Substitutions in a minibinder against enoyl-CoA hydratase

Target, a bacterial enoyl-CoA hydratase: MEVFSSLSEFEGSAGRELGPTDWKLITQDRVDCFADATDDHQWIHVDPERAATGPFGGTIAHGLLTLSLLPGFMHELYEVQGVKMAINYGLNKVRFINPVPVGGRLRARSRIEQATRLDSGVQATFVTTIEIEDAQKPAAVIESIVRYVG

Starting binder: SRPPIYRLFDAMPDEYSQPLMNDLQQVESAEEILAVLERHMEQMMAEGVASPEIQSLFEQLMERAREFIRQ

Co-folded model of the target and the binder:
């Protein structure tokens, strides 16, 4: 974990590389929970018996589940001290590259692309890569925006 | 080792792997799996971008689909 002791220190952090996190196991239980939360019960995610003879040889996680892990991964990657709050402001780009098998492991690494002073605080843009254990290509690449109020 | 489908995605350029991944998420049967695999391999062969490794992985996957059709 990288710790920025102040918003001023964080403002100077463009180009900083963060991570990787520890590996996170993607369980069928997690995928089933995400399916229930999002009303997406397509059999390739939630039906292991059918998926075993399907195109991926087993169930896969939803692409959006991988994206949904971003805040948890970012919490593991860095902290900015001395701020009143952090706002997940938005996403500029998301690319889903490889399928994520259930039973696979994910981790994140990120780069601070920009950190810009605004009237109300600092806005940062991150490019985060979600890696799959033993794969040569990532699960996703995400450009995200956080605003710090402080 | 990782299953052939994941090794195939690692070996393919993203321009080709992403359409294949999208089509495979839409299949409902082994017949459809085979049809998708055949179409994508034929396209890559015609464009001259299917390495021997890629061809071998497609052929393994197609044979597995044929086995399921015969069941």

All structures and changes in binding described here were computed, not measured.

1. The starting binder, the first template, received Tyr6Ile + Asp10Tyr + Ser17Asp + Leu24Tyr. Tyr6 had rested on target Pro99 and Pro101, and Leu24 on Pro55 and Phe56. Asp10 had hydrogen-bonded to the target's Asn98 and Gln136–Lys137 backbone, while Ser17 grazed Lys137. The mutant was predicted to bind far worse. It had no reliable pose, leaving the cause unresolved.

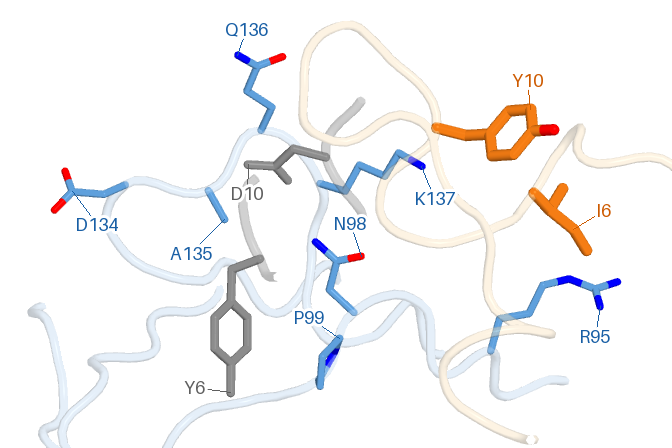
Asp10Tyr and Tyr6Ile, laid onto the template's pose near target Asn98, Pro99 and Lys137, with old side chains gray, new ones orange and target residues blue. The close-ups each come from a single predicted structure, whose polar contacts are dashed; the text follows the consensus of the predictions, so the two can differ.

2. Ile33Thr altered a third-helix residue touching target Gly54 and Pro55. Its predicted binding outperformed the template's, and it became the new template. Thr33 kept only the Pro55 contact; elsewhere, binder Met21 reached target Ile97 and Asp10 lost its bond to Asn98. These shifts did not clearly explain the gain.

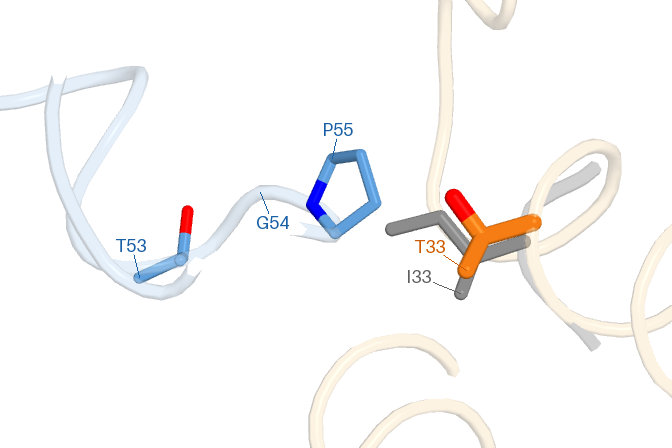
Ile33Thr beside target Thr53, Gly54 and Pro55.

3. Arg2Val + Tyr6Trp + Leu24Val + Phe68Ala replaced residues touching, respectively, the target's Asp134 and Ala135, Pro99 and Pro101, Pro55 and Phe56, and Thr53. In silico, this looked like a major downgrade. Trp6 spread onto target Phe56, Ile60 and Asn98, but Val2 lost Ala135 and Ala68 scarcely reached Thr53. Broader contact at one position did not ensure a better binder.

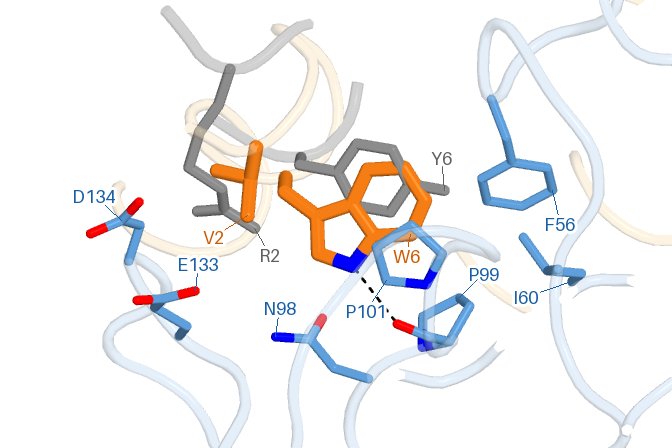
Tyr6Trp and Arg2Val with target Phe56, Pro99, Pro101 and Asp134.

4. Tyr6Gln + Phe9Leu + Met21Tyr + Phe68Pro changed the binder's cover over target Pro99 and Pro101 (Tyr6), Phe56 and Pro99 (Phe9), Ile97–Pro99 (Met21) and Thr53 (Phe68). The modelled grip was less firm than the template's. Tyr21 gained the Phe56 contact that Leu9 gave up, but Gln6 only brushed the prolines and Pro68 left the target. Lost ring packing may have contributed.

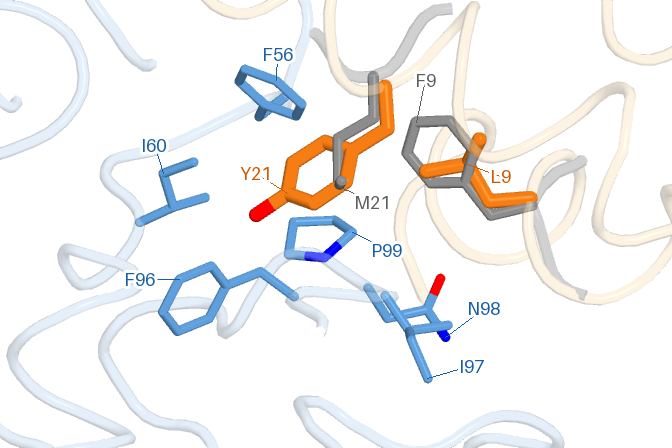
Met21Tyr and Phe9Leu near target Phe56 and Ile97–Pro99.

5. Tyr6Ile + Asp10Met + Met21Tyr + Glu28Asp revisited Tyr6 and Met21, both against target Pro99, and Asp10, bonded to the Gln136 backbone. Glu28 had bonded to target Trp43 and Arg50. The mutant was expected to bind much worse. Ile6 and Asp28 preserved their contacts and Tyr21 added target Phe56, but Met10 lost the hydrogen bond, a plausible cost of removing the carboxylate.

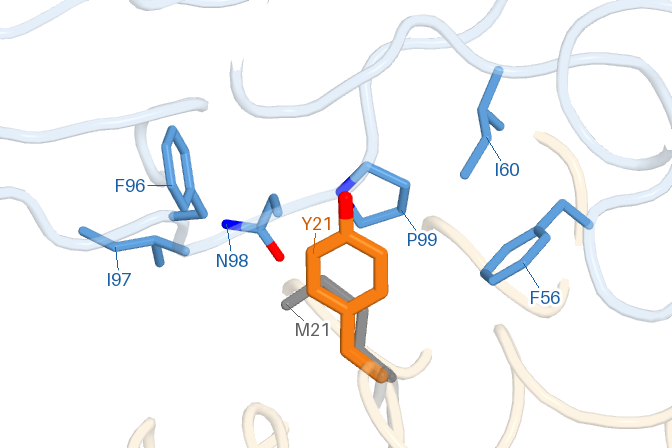
Met21Tyr among target Phe56, Ile60 and Ile97–Pro99.

6. Ile5Ala + Asp14Asn + Leu24Ile changed two residues lying against target Phe56, along with Asp14, the salt-bridge partner of target Lys137. Computed binding fell far short of the template's. Ala5 still touched Phe56, Ile24 lost target Pro55, and neutral Asn14 offered Lys137 only a hydrogen bond. Thinner packing and the missing charge could both have mattered.

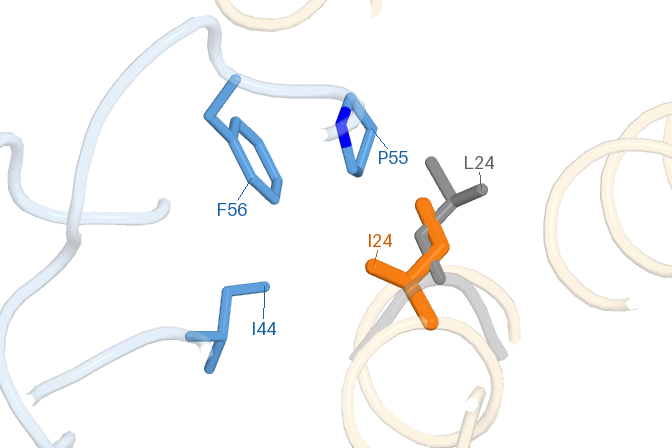
Leu24Ile beside target Ile44, Pro55 and Phe56.

7. Ser51Thr changed a loop residue with no lasting target contact. In silico, it looked like a wash, and the template stayed. Thr51 also lay clear of the target, presumably leaving its extra methyl group nothing to bind.

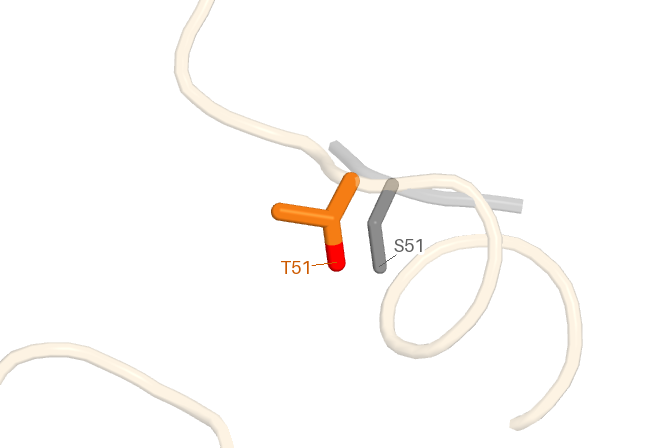
Ser51Thr, with no target residue close enough to draw.

8. Phe9Met + Leu24Val + Glu28Ile replaced two residues against target Phe56 and the acid paired with target Arg50. The predicted grip was far weaker than the template's. No dependable pose emerged, so the loss could not be traced to any one contact.

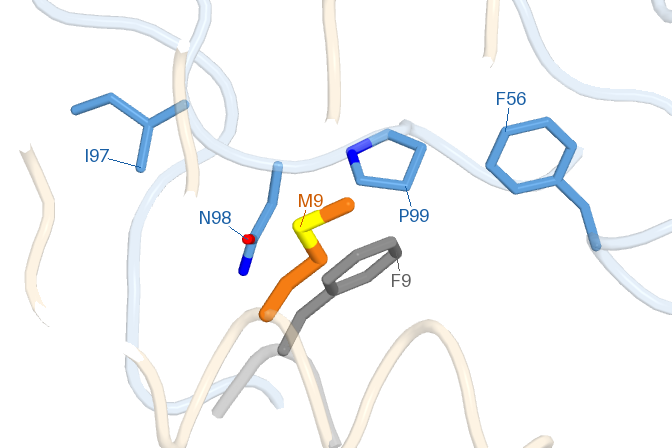
Phe9Met near target Phe56 and Ile97–Pro99.

9. Glu28Leu alone replaced the loop residue that had hydrogen-bonded to target Trp43 and formed both a salt bridge and a backbone bond with Arg50. The mutant was predicted to bind worse. Only the backbone bond survived, suggesting that the carboxylate was useful beside the positively charged arginine.

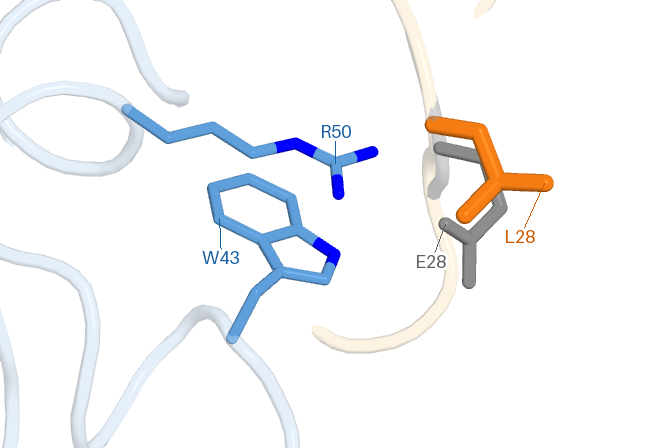
Glu28Leu facing target Trp43 and Arg50.

10. Pro13Tyr + Leu24Trp + Gln25Leu + Phe68Ser came next. Pro13 had skimmed target Lys137, Leu24 had covered Pro55 and Phe56, Gln25 had met Gln42, Ile44, Phe56 and Ile60, and Phe68 had touched Thr53. Modelled binding greatly underperformed the template's. Without a trustworthy pose, crowding by the bulky tryptophan remained only a possibility.

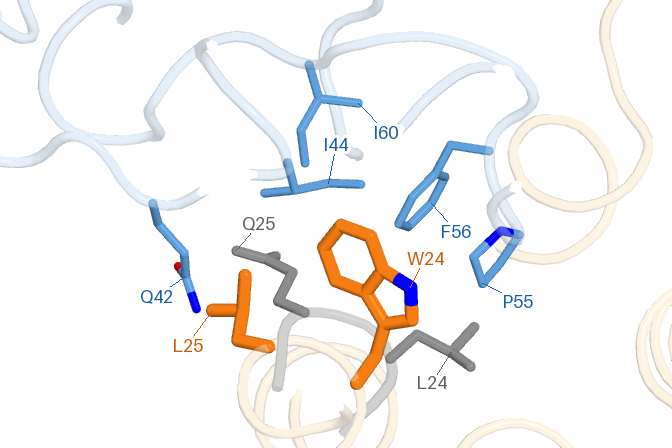
Gln25Leu and Leu24Trp near target Gln42, Ile44, Pro55 and Phe56.

11. Met21Gln + Ala46Ser + Phe68Arg altered the residues against target Ile97–Pro99 and Thr53, plus Ala46, which had no steady contact. The computed result looked about even, and the template was retained. Gln21 hydrogen-bonded to the target's Asn98 and Ile97 backbone, and Arg68 to the Thr53 backbone. Polar bonds perhaps compensated for lost nonpolar packing.

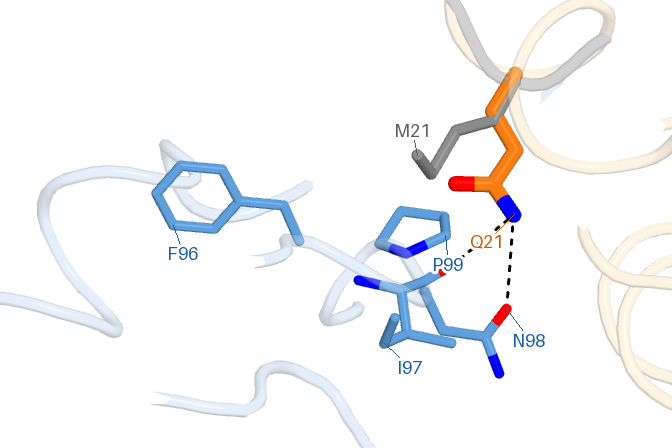
Met21Gln alongside target Phe96–Pro99.

12. Phe9Leu + Met21Phe + Ser29Asn changed Phe9, against target Phe56 and Pro99, Met21, against Ile97–Pro99, and the non-contacting Ser29. The mutant was predicted to grip more firmly and became the template. Leu9 released target Phe56, while Phe21 and binder Tyr6 both gained it, Tyr6 also bonding to its backbone. Binder Glu28 lost its bond to target Trp43. Repacking around Phe56 may have helped, although mutant 4 had paired Leu9 with a similar ring, amid other substitutions, and lost ground.

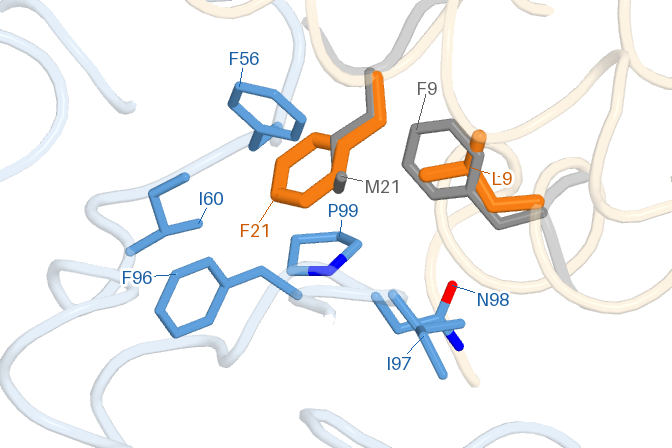
Met21Phe and Phe9Leu near target Phe56, Ile60 and Ile97–Pro99.

13. Gln18Glu changed a second-helix residue that only lightly touched target Arg95–Ile97. The mutant was expected to bind about as well and was not adopted. Glu18 formed a salt bridge with target Arg95, while binder Asp10 lost its bond to Asn98. The cost of stripping water from the charges may have offset the new attraction.

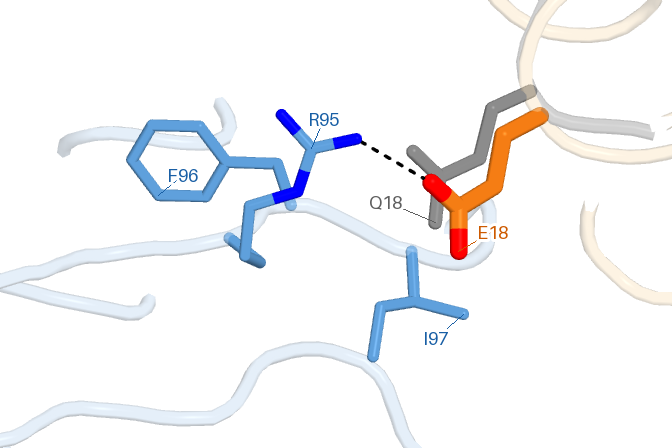
Gln18Glu beside target Arg95, Phe96 and Ile97.

14. Ile5Val + Asp10Gly + Met12Phe + Phe21Leu altered two residues against target Phe56 (Ile5 and Phe21) and two bonded to Lys137 (Asp10 and Met12). Predicted binding trailed the template's by a wide margin. Val5 and Phe12 kept their contacts, but Gly10 made no hydrogen bonds and Leu21 lost target Ile97 and Asn98. Glycine may also have loosened the first helix.

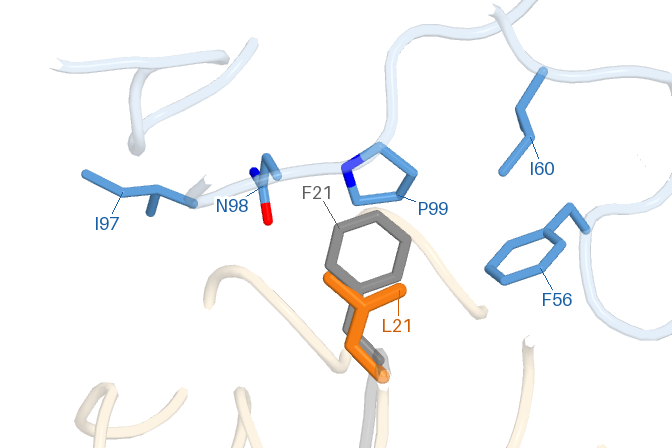
Phe21Leu among target Phe56, Ile60 and Ile97–Pro99.

15. Ile5Val + Asp10Glu + Phe21Asn + Leu24Val changed three residues around target Phe56, and Asp10, bonded to target Asn98, Gln136 and Lys137. In silico, this was a steep downgrade. Both valines still reached Phe56, but Asn21 touched only Pro99, and Glu10 kept only the bond to Gln136. Length, as well as charge, seemed to matter at position 10.

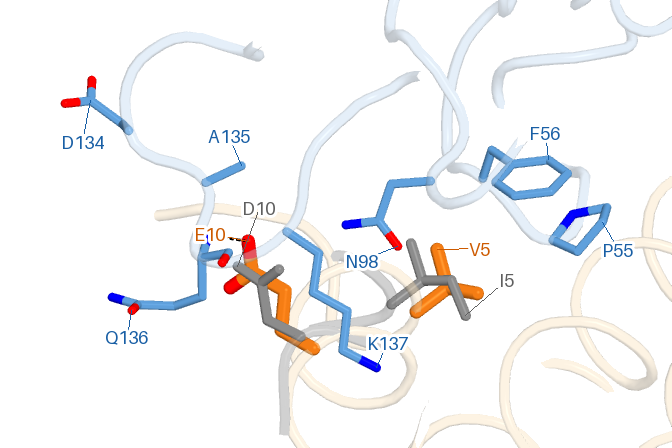
Asp10Glu and Ile5Val near target Phe56, Asn98, Gln136 and Lys137.

16. Arg2Ser + Phe21Leu + Phe68Tyr replaced residues touching, in turn, the target's Asp134 and Ala135, Phe56 and Ile97–Pro99, and Thr53. The modelled hold was weaker than the template's. Tyr68 kept Thr53, but Ser2 hardly reached Asp134 and Leu21 again lost Ile97 and Asn98. Binder Tyr6 and Leu24 also left target Phe56, suggesting a looser hydrophobic center.

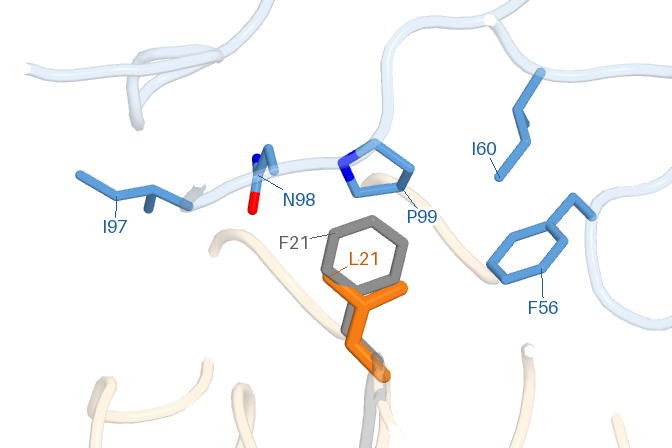
Phe21Leu beside target Phe56 and Ile97–Pro99.

17. Arg2Trp + Ala11Leu + Asn22Ser + Phe68Ile changed Arg2, against target Asp134 and Ala135, Phe68, against Thr53, and two residues without steady contacts. The mutant was predicted to bind better and became the template. Trp2 moved onto target Pro101, Gly103 and Gly104, Ile68 kept Thr53, and binder Phe21 added Ile60. Glycines leave backbone exposed, which could suit a flat indole ring, though Trp2 was never tested alone.

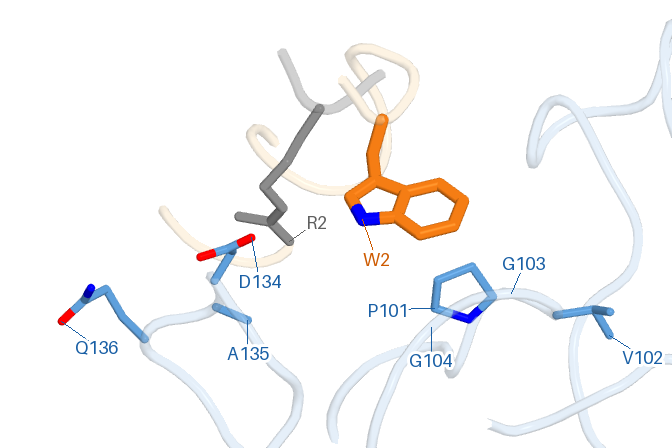
Arg2Trp with target Pro101–Gly104 and Asp134–Gln136.

18. Tyr6Ile + Leu9Lys + Gln18His replaced two residues against target Pro99 and Gln18, now bonded to the target's Ile97 backbone. Computed binding fell well below the template's. No credible pose was found, but losing the tyrosine and placing a charge in a nonpolar patch were both plausible causes.

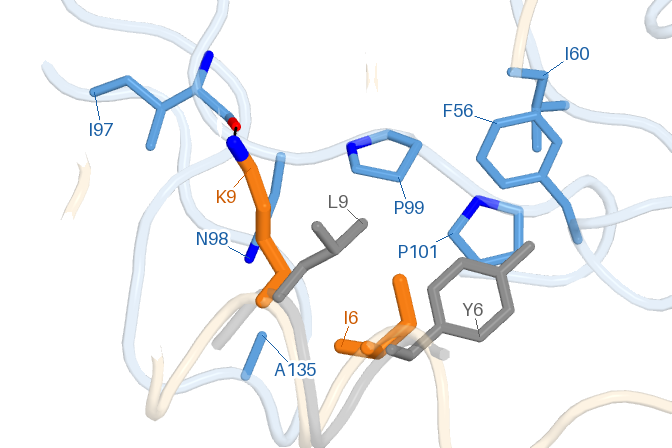
Tyr6Ile and Leu9Lys near target Phe56, Pro99 and Pro101.

The best design was mutant 17, predicted to bind far better than the starting binder. It carried Arg2Trp + Phe9Leu + Ala11Leu + Met21Phe + Asn22Ser + Ser29Asn + Ile33Thr + Phe68Ile.

Final binder: SWPPIYRLLDLMPDEYSQPLFSDLQQVENAEETLAVLERHMEQMMAEGVASPEIQSLFEQLMERAREIIRQ

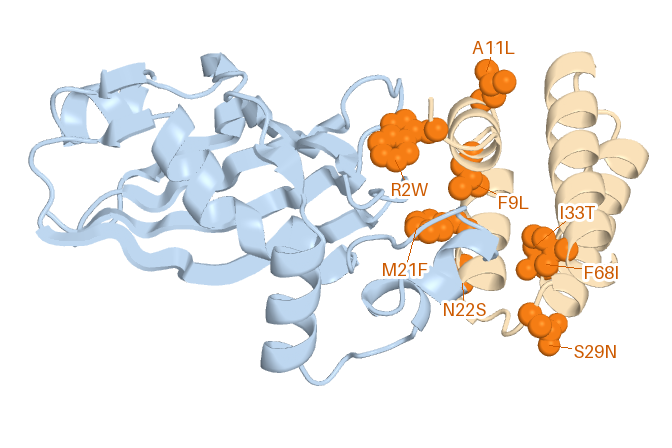
The final complex, with the target pale blue, the binder pale orange and side chains that differ from the start as orange spheres.

The predictions favored a hydrophobic center over the target's Pro55, Phe56 and Pro99, formed by binder Ile5, Tyr6, Leu9, Phe21 and Leu24, with Gln25 alongside. Every mutant that replaced Ile5, Tyr6 or Leu24 fared worse, though always with other substitutions present. At position 21, phenylalanine appeared in an improved design and glutamine was tolerated, whereas tyrosine, leucine and asparagine appeared only in poorer ones.

Around that center, the predictions favored acids: a short Asp10 for the target's Asn98 and Gln136–Lys137 backbone, Asp14 for Lys137, and Glu28 for Arg50, the only one of the three tested alone. At the edges, they favored threonine over isoleucine at binder position 33 and, less certainly, a large ring at position 2 and a side chain at 68 long enough to reach target Thr53. They argued against trimming the central side chains, trading the acids for nonpolar residues, or assuming that an added salt bridge would strengthen binding.